User: The target is an anti-sigma factor antagonist from Amycolatopsis, possibly just one domain of it, and the binder is a nanobody.

Target sequence: MRQWPVGCRGATEIAITVRQIDDSAVVVAVRGEIDSTNAEALSGALSAALPGTARMIVDFGEVTFCGSSGLRVLVLAREACAARGTGFLVLPSPVVRRAVTMCELDRVLPLASEDETVTTRLTGHS

Starting nanobody: DVQLQESGGGLVQAGGSLRLSCAASGSIDSMLVVGWWRQAPGKEREFVARILSDRSTNLADSVKGRFTISIDSAENTLALQMNRLKPEDTAVYYCFAFLNSSYWGQGTQVTVSS

Here is the predicted structure of the unmutated complex.
Amino acid sequence: MRQWPVGCRGATEIAITVRQIDDSAVVVAVRGEIDSTNAEALSGALSAALPGTARMIVDFGEVTFCGSSGLRVLVLAREACAARGTGFLVLPSPVVRRAVTMCELDRVLPLASEDETVTTRLTGHS
Amino acid sequence: DVQLQESGGGLVQAGGSLRLSCAASGSIDSMLVVGWWRQAPGKEREFVARILSDRSTNLADSVKGRFTISIDSAENTLALQMNRLKPEDTAVYYCFAFLNSSYWGQGTQVTVSS
Repeated sequence: MRQWPVGCRGATEIAITVRQIDDSAVVVAVRGEIDSTNAEALSGALSAALPGTARMIVDFGEVTFCGSSGLRVLVLAREACAARGTGFLVLPSPVVRRAVTMCELDRVLPLASEDETVTTRLTGHS
Repeated sequence: DVQLQESGGGLVQAGGSLRLSCAASGSIDSMLVVGWWRQAPGKEREFVARILSDRSTNLADSVKGRFTISIDSAENTLALQMNRLKPEDTAVYYCFAFLNSSYWGQGTQVTVSS
């Protein structure tokens, strides 16, 4: 029996979780496909988690498609973090890394290296 | 559509305590984020405390050690215990919840006198 996505209403199926990984960092993790039907929900989750957070990590490791609306959400989140002095990092999937590069956003969005991604996910699971 | 209603605000002397409560029409346990924000006169609304979906909590630095946030699952309420209140804590306190959109209560006034 298939599990229903948790924490996401209804459009293209994505699942969002929000968790703390230490005293000062929050991880917003996303699984599935990000498009214009669900980008606002993702933006809302990031906005709700941002205040009082020293470092925001957006885990797109299980994102299998990221359209322009998803990339826009990441750019706006980075800008909101910068305005507050909050650290910002994206953990990409290969699909997301290619999308960021093809749109020439790699100078705007801080993407974790492969090693940093593995390390961060091990910490986030504990 | 989630409706949020705050209660427990009022006037209290500095050093005193208040407990705010927020009743929700939808299950608080299912939310990605629930929390409290406040707005003092002439200031922007600011973060006070939240509980995340993994039940971890975050508090603003200005209230750490004095405020505690909790969920009462049986009553389906979110609470903010406020101790050692200071005049700077004077504000309208808003209950907040997020699942697929943001939901705000109408606010409850807390006034801390010197």

How does this design sit?

Advisor: All structures and binding outcomes here come from computation, not measurement. Numbering runs sequentially along each chain, without an antibody scheme.

The nanobody's CDR2 lies along the target strand carrying V18, R19 and Q20, while CDR1 reaches the target's I16 and A48. CDR3 covers the neighbouring alanine-rich helix, from target A41 to A48. Framework residues W37 and F47 meet the loop after that helix, around target P51. Each step alters the template, meaning the leading design at that point.

User: The first step is R50L+F98V. Binder R50 hydrogen-bonds to target T53 and the backbone of A49 and P51, while binder F98 rests on helix residues A41, G44, A45 and A48. Is this beneficial?

Advisor: No, it is predicted to be highly detrimental. No reliable pose emerges. Leucine cannot make arginine's side-chain hydrogen bonds and valine covers less than phenylalanine, so either could be responsible.

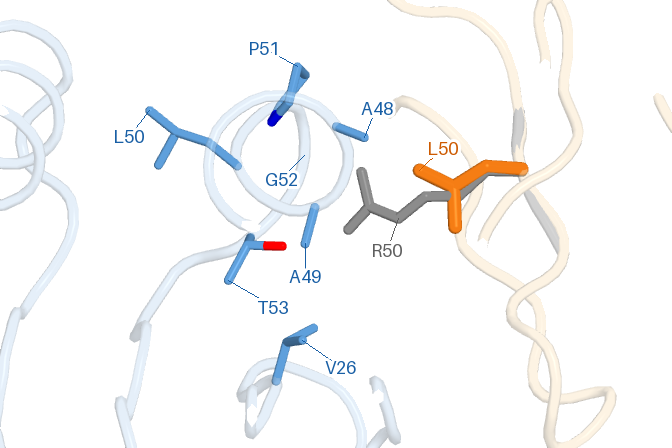
R50L is overlaid on the template's pose near target A49, P51 and T53, with the old side chain gray, the new one orange and target residues blue. These views use one predicted model apiece and draw its polar contacts as dashes; the discussion ignores those that don't recur across predictions.

User: Binder L52 lies against target V18, R19 and Q20, and F98 against the helix. With L52Y+F98L, does the binder become less sticky?

Advisor: Yes, much less sticky in the prediction. The model finds no convincing placement, so I cannot separate adding a bulky, polar-tipped ring at the strand from removing a ring at the helix.

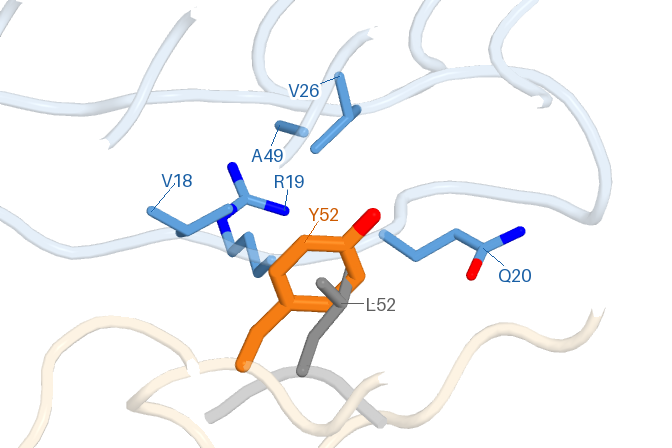
L52Y is shown with target V18, R19, Q20, V26 and A49.

User: Is R50L+F98Y, which changes the same loop-binding arginine and helix-covering ring as the first step, likely to hurt?

Advisor: Yes, it likely hurts, and the pose is uncertain. Tyrosine preserves the ring, which casts some suspicion on losing arginine, though this pair does not isolate it.

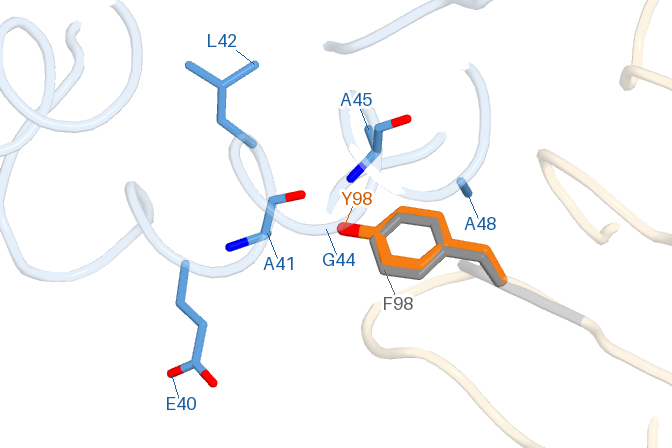
F98Y is overlaid on the template's pose beside target A41, G44, A45 and A48.

User: Binder V33 touches target A48, and binder D54 touches R19 and hydrogen-bonds to the Q20 backbone. Would V33L+D54N strengthen binding?

Advisor: No, predicted binding stays about the same. Binder L33 still meets only A48, and N54 keeps R19 but loses the hydrogen bond. Binder L32 gains contact with target T17 and V18, to no evident net benefit.

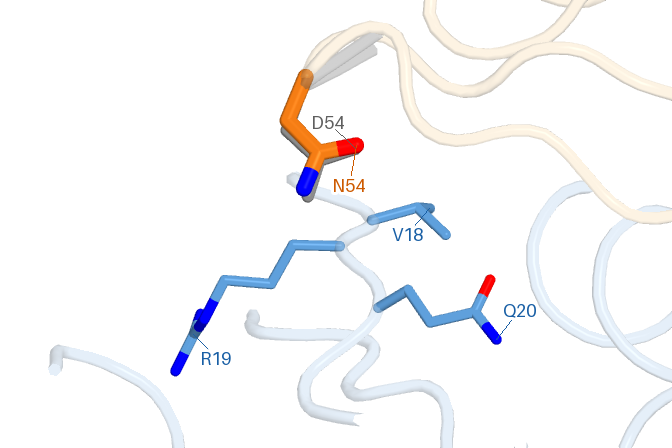
D54N is shown with target V18, R19 and Q20.

User: Can D54N alone, at that same contact with target R19 and Q20, be regarded as beneficial?

Advisor: No, it is predicted to be inconsequential. Asparagine again stays against R19 without the Q20 bond, suggesting that neither this bond nor the negative charge matters much. The starting design remains the template.

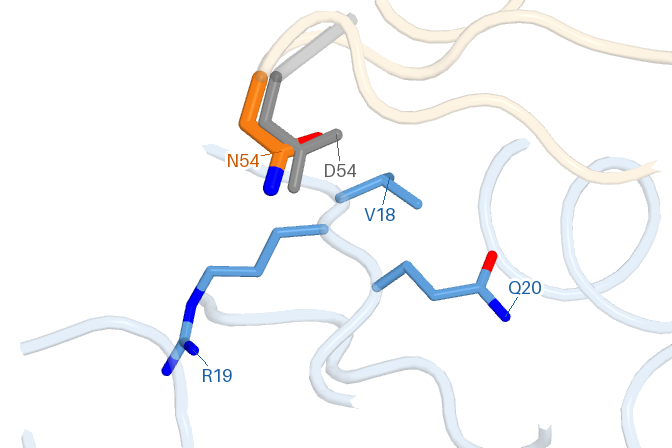
D54N alone appears beside target V18, R19 and Q20.

User: Binder L52 sits on the target's V18 to Q20 stretch, and binder N100 just grazes A41. Does L52F+N100D make the binder less sticky?

Advisor: Yes, it is modelled as less sticky, with no dependable pose. The larger ring or the new charge near the helix could be the cause, and the contacts cannot say which.

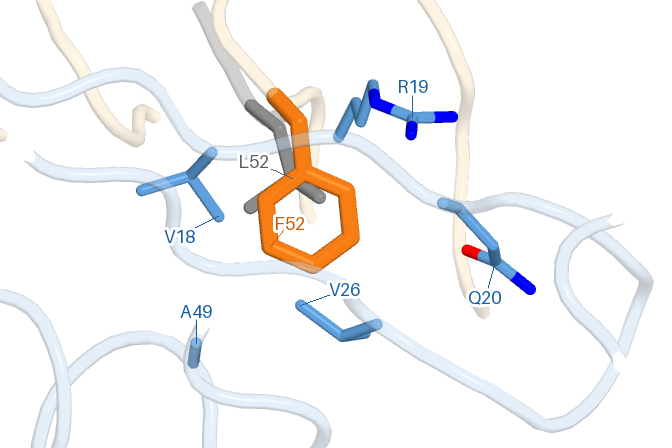
L52F is drawn among target V18, R19, Q20, V26 and A49.

User: Binder S53 hydrogen-bonds to the target's V18 backbone, and R50 to the loop region. Is R50L+S53N likely to hurt?

Advisor: Yes, it is expected to hurt, and the placement is again unresolved. Every pair containing R50L has fared poorly, which suggests the arginine matters, although N53 may contribute here.

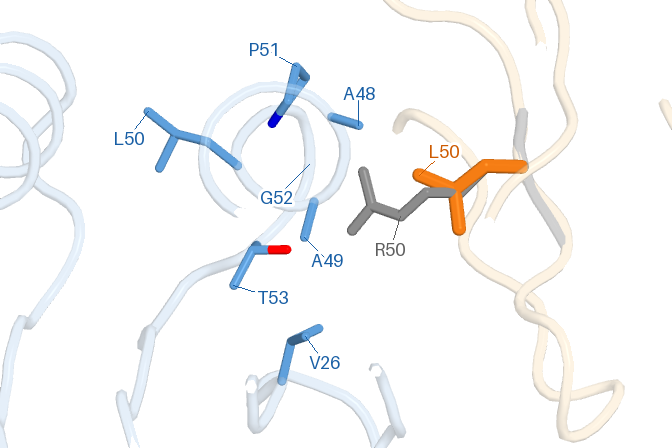
R50L is superimposed on the template's pose near target A48, A49, P51 and T53.

User: If the binder carried V33I+D54N, changing its contacts with target A48 and with R19 and Q20, would binding get stronger?

Advisor: Yes, it is predicted to get stronger, and this becomes the template. Binder I33 touches V18, A48 and A49, bridging the target's strand and helix, while N54 stays on R19. Binder R50 gains a hydrogen bond to the A48 backbone, though F98 loses touch with A48.

Since D54N alone changes little, isoleucine probably supplies the gain. It keeps valine's branch near the backbone and adds a carbon, apparently filling the space in a way leucine does not.

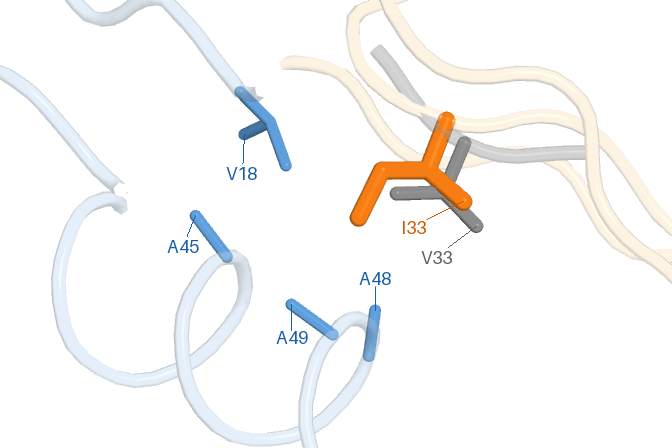
V33I is shown with target V18, A45, A48 and A49.

User: On this template, is L52F by itself beneficial, given that the leucine touches target V18, R19 and Q20?

Advisor: Yes, it is computed to be beneficial and is carried forward. The ring keeps those contacts and reaches target V26 and A49, plausibly burying more nonpolar surface. Binder S56 also gains a hydrogen bond to the Q20 backbone. The earlier setback with L52F may therefore reflect N100D or the different template.

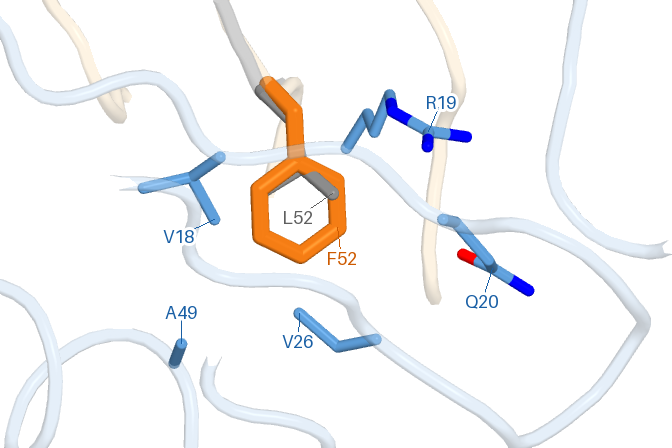
L52F alone appears with target V18, R19, Q20, V26 and A49.

User: Binder L32 touches target I16, while binder S102 has no consistent partner. With L32K+S102Q, does the binder become less sticky?

Advisor: No, it is predicted to become much stickier, making this the new template. Binder Q102 lies against target G44 and hydrogen-bonds to its backbone and to S47. Binder K32 only brushes target I16, T17 and V18, and S56 loses its Q20 bond. Glutamine's longer reach to the helix looks like the explanation, but both replacements arrive together.

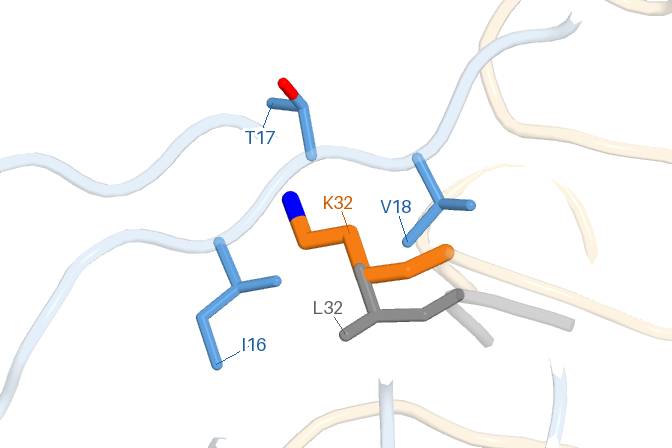
L32K is shown beside target I16, T17 and V18.

User: Binder F52 now covers target V18, R19, Q20 and V26. Binder S53 bonds to the V18 backbone through both its side chain and its own backbone. Is F52V+S53Y likely to hurt?

Advisor: No, the interaction probably stays the same, so the template stands. Binder V52 gives up V26, Y53 keeps only the backbone pairing, and R50 loses its A48 bond. New hydrogen bonds from binder K32 and N58 to the backbone of target I16 and G52, respectively, may compensate.

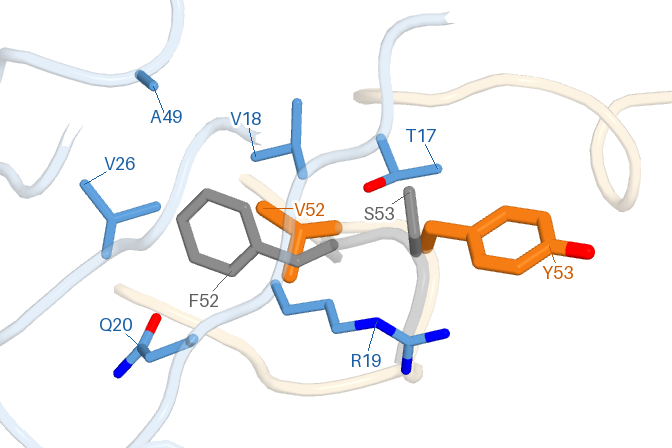
F52V+S53Y is shown with target T17, V18, R19, Q20, V26 and A49.

User: In this template, binder N54 touches target R19 and bonds to the Q20 backbone, while F98 spans I16, A41, G44 and A45. Would N54Y+F98V strengthen binding?

Advisor: No, predicted binding weakens sharply instead. Binder Y54 touches T17 and R19 without the hydrogen bond, and V98 retains only G44 and A45. Binder I33, F52 and S53 pick up contacts, evidently not enough. Valine may be too small to link helix and strand, though Y54 could share the blame.

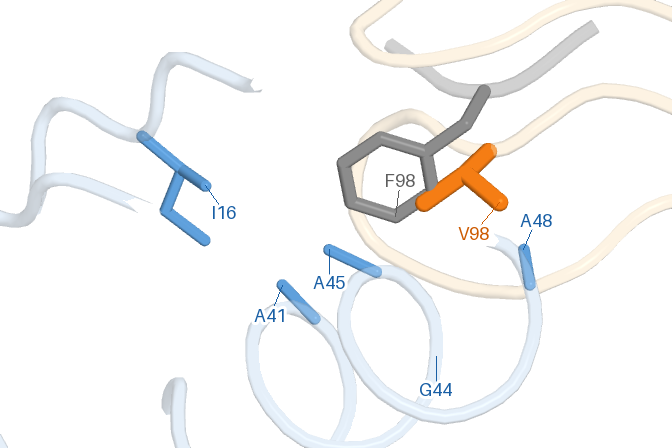
F98V is shown with target I16, A41, G44, A45 and A48.

User: Binder K32 only skims target I16, T17 and V18. Can K32A be regarded as beneficial?

Advisor: No, it is inconsequential in the prediction and is not adopted. Alanine skims the same residues. Lysine's length and charge seem dispensable, which points to Q102 as the likelier source of the earlier large gain.

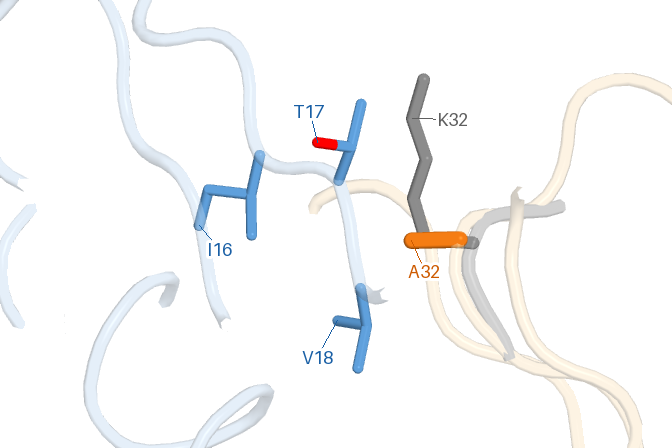
K32A appears beside target I16, T17 and V18.

User: Binder I33 nestles among target V18, A48 and A49. Does I33W make the binder less sticky?

Advisor: Yes, far less sticky by prediction, and no trustworthy pose remains. A space that accommodates valine, leucine or isoleucine probably has no room for tryptophan's rigid double ring.

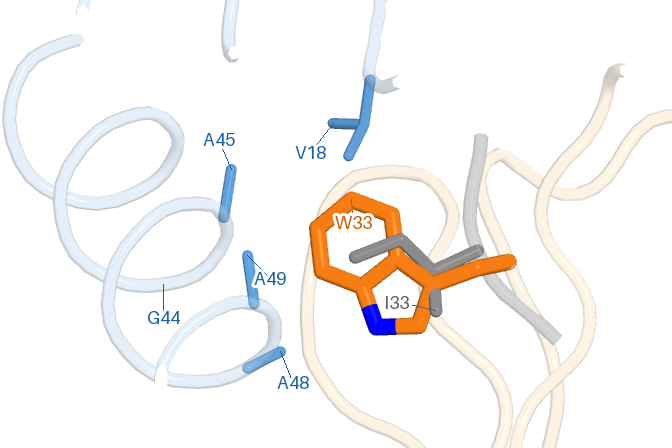
I33W is drawn among target V18, G44, A45, A48 and A49.

User: Is S53T, at the serine that hydrogen-bonds to the target's V18 backbone, likely to hurt?

Advisor: No, the interaction is expected to stay about the same. Threonine keeps the hydroxyl and the hydrogen bonds and adds contact with target T17 and V18, while binder I33 loses A49. The exchange seems roughly even, and serine stays in the template.

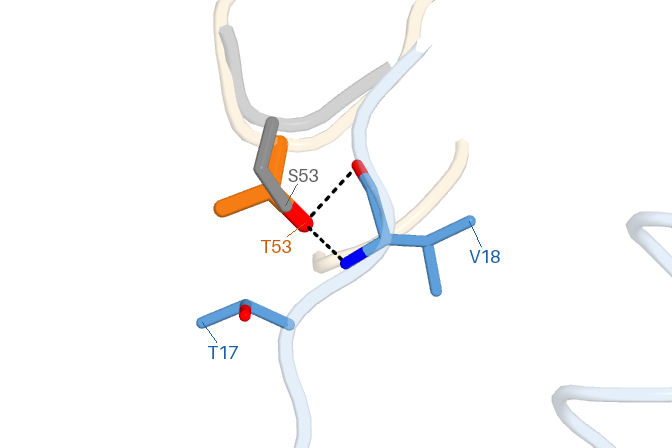
S53T is shown with target T17 and V18.

User: Binder R50 bonds to target T53 and the backbone of A48, A49 and P51, and F98 covers I16 and the helix. Would R50Y+F98L strengthen binding?

Advisor: No, it is predicted to weaken greatly, with no well-defined pose. Tyrosine's hydroxyl is unlikely to replace arginine's spread of hydrogen-bond donors, and leucine lacks the broad face of F98. Either loss could account for it.

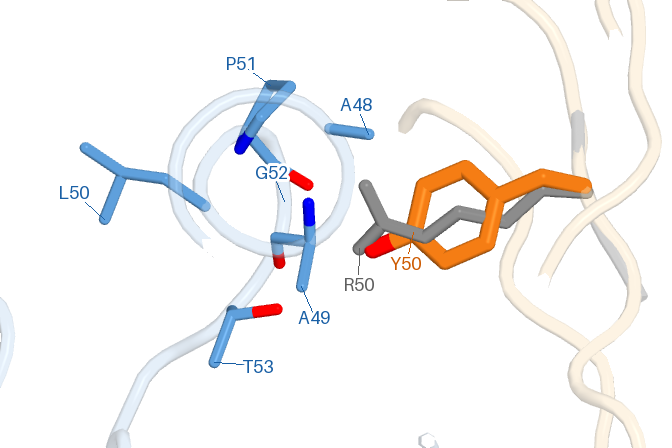
R50Y is overlaid on the template's pose near target A48, A49, P51 and T53.

User: Is K32F beneficial, given the lysine's light contact with target I16, T17 and V18?

Advisor: No, it is modelled as detrimental. The ring presses on T17 and V18, and binder F98 also reaches V18. However, binder S53 loses its hydrogen bonds to V18, and N54 leaves R19. Bulk here appears to displace CDR2 from the strand, costing more than the added contact provides.

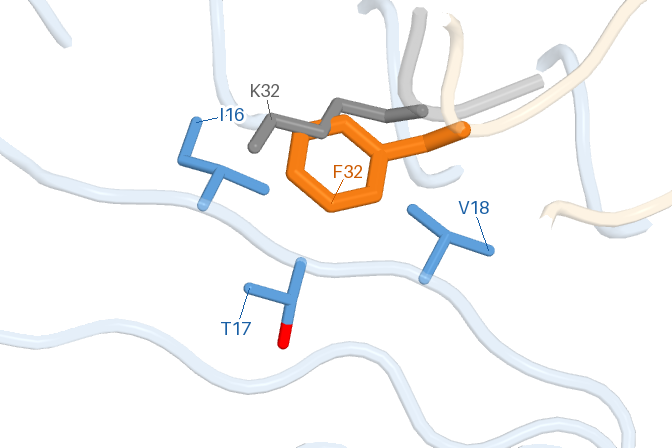
K32F appears with target I16, T17 and V18.

User: With F98Y alone, replacing the ring that covers target I16, A41, G44 and A45, does the binder become less sticky?

Advisor: No, it is predicted to be about equally sticky and is not kept. Tyrosine stays on G44 and A45 and hydrogen-bonds to the A41 backbone. It leaves I16, whose backbone now bonds to binder K32. Either ring seems acceptable, adding to the suspicion that R50L drives the setback with R50L+F98Y.

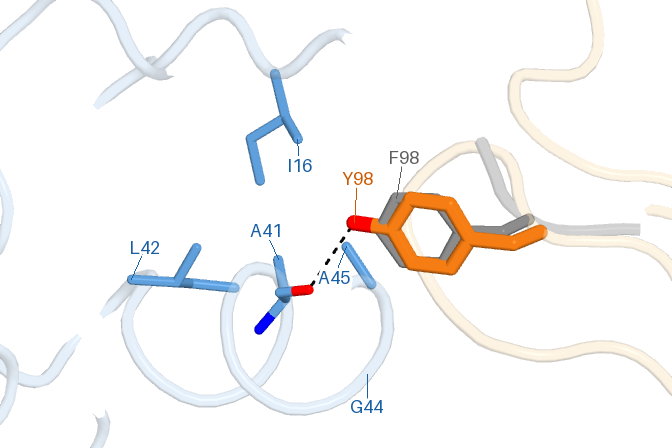
F98Y is shown with target I16, A41, G44 and A45.

User: Binder T57 has only a glancing contact with target Q20. Is T57N likely to hurt?

Advisor: No, the interaction probably stays the same, and the template is unchanged. Asparagine grazes Q20 too, as might be expected for a similar polar residue at the rim.

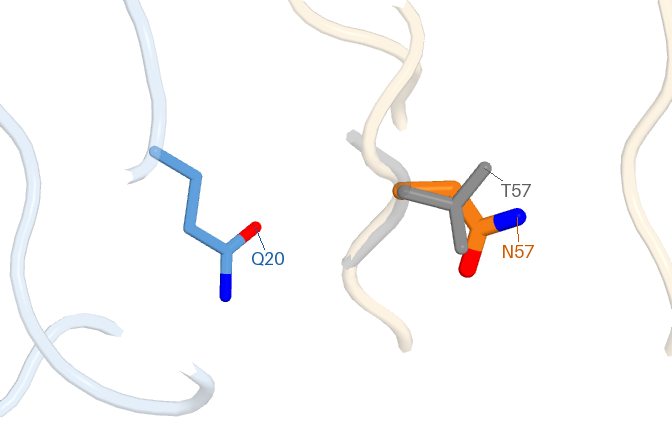
T57N is shown beside target Q20.

User: Which design comes out best overall?

Advisor: The template carrying L32K+V33I+L52F+D54N+S102Q. It is predicted to bind far better than the start, with a confidently modelled interface.

Final nanobody: DVQLQESGGGLVQAGGSLRLSCAASGSIDSMKIVGWWRQAPGKEREFVARIFSNRSTNLADSVKGRFTISIDSAENTLALQMNRLKPEDTAVYYCFAFLNSQYWGQGTQVTVSS

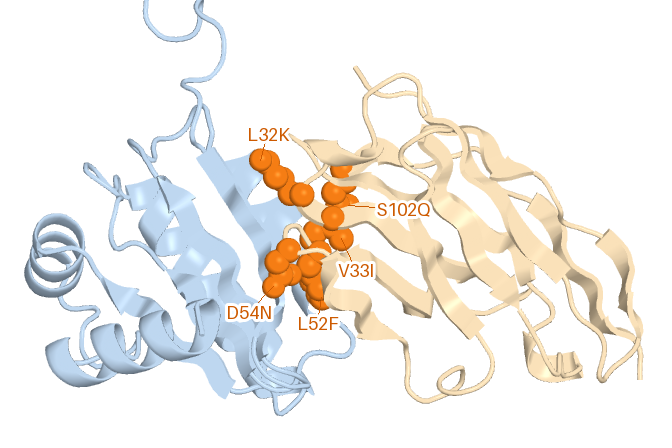
The whole final complex shows the target in pale blue, the binder in pale orange and the side chains that differ from the start as orange spheres.

User: What does this target want from a binder?

Advisor: The predictions favor nonpolar side chains fitted between its strand and helix, flanked by hydrogen bonds, mostly to its backbone. At binder position 33, isoleucine best bridges target V18, A48 and A49. Phenylalanine at 52 extends to target V26, although valine is tolerated there alongside Y53. At 98, phenylalanine or tyrosine covers the helix, with binder F96 on target A48 and F47 on the loop.

Among the binder's polar residues, the predictions favor arginine at 50 for the helix end and loop, and glutamine at 102 for target G44 and S47. Serine or threonine at 53 preserves the bonds to target V18. Aspartate and asparagine both serve at 54, and 57 shows little preference between threonine and asparagine.

They disfavor tryptophan at binder position 33 and phenylalanine at 32, where lysine or alanine suffices. Replacing R50 or shrinking F98 also looks risky, though those changes only appear in pairs. Extra contact seems worthwhile only if the binder's hydrogen bonds to the strand and loop largely survive.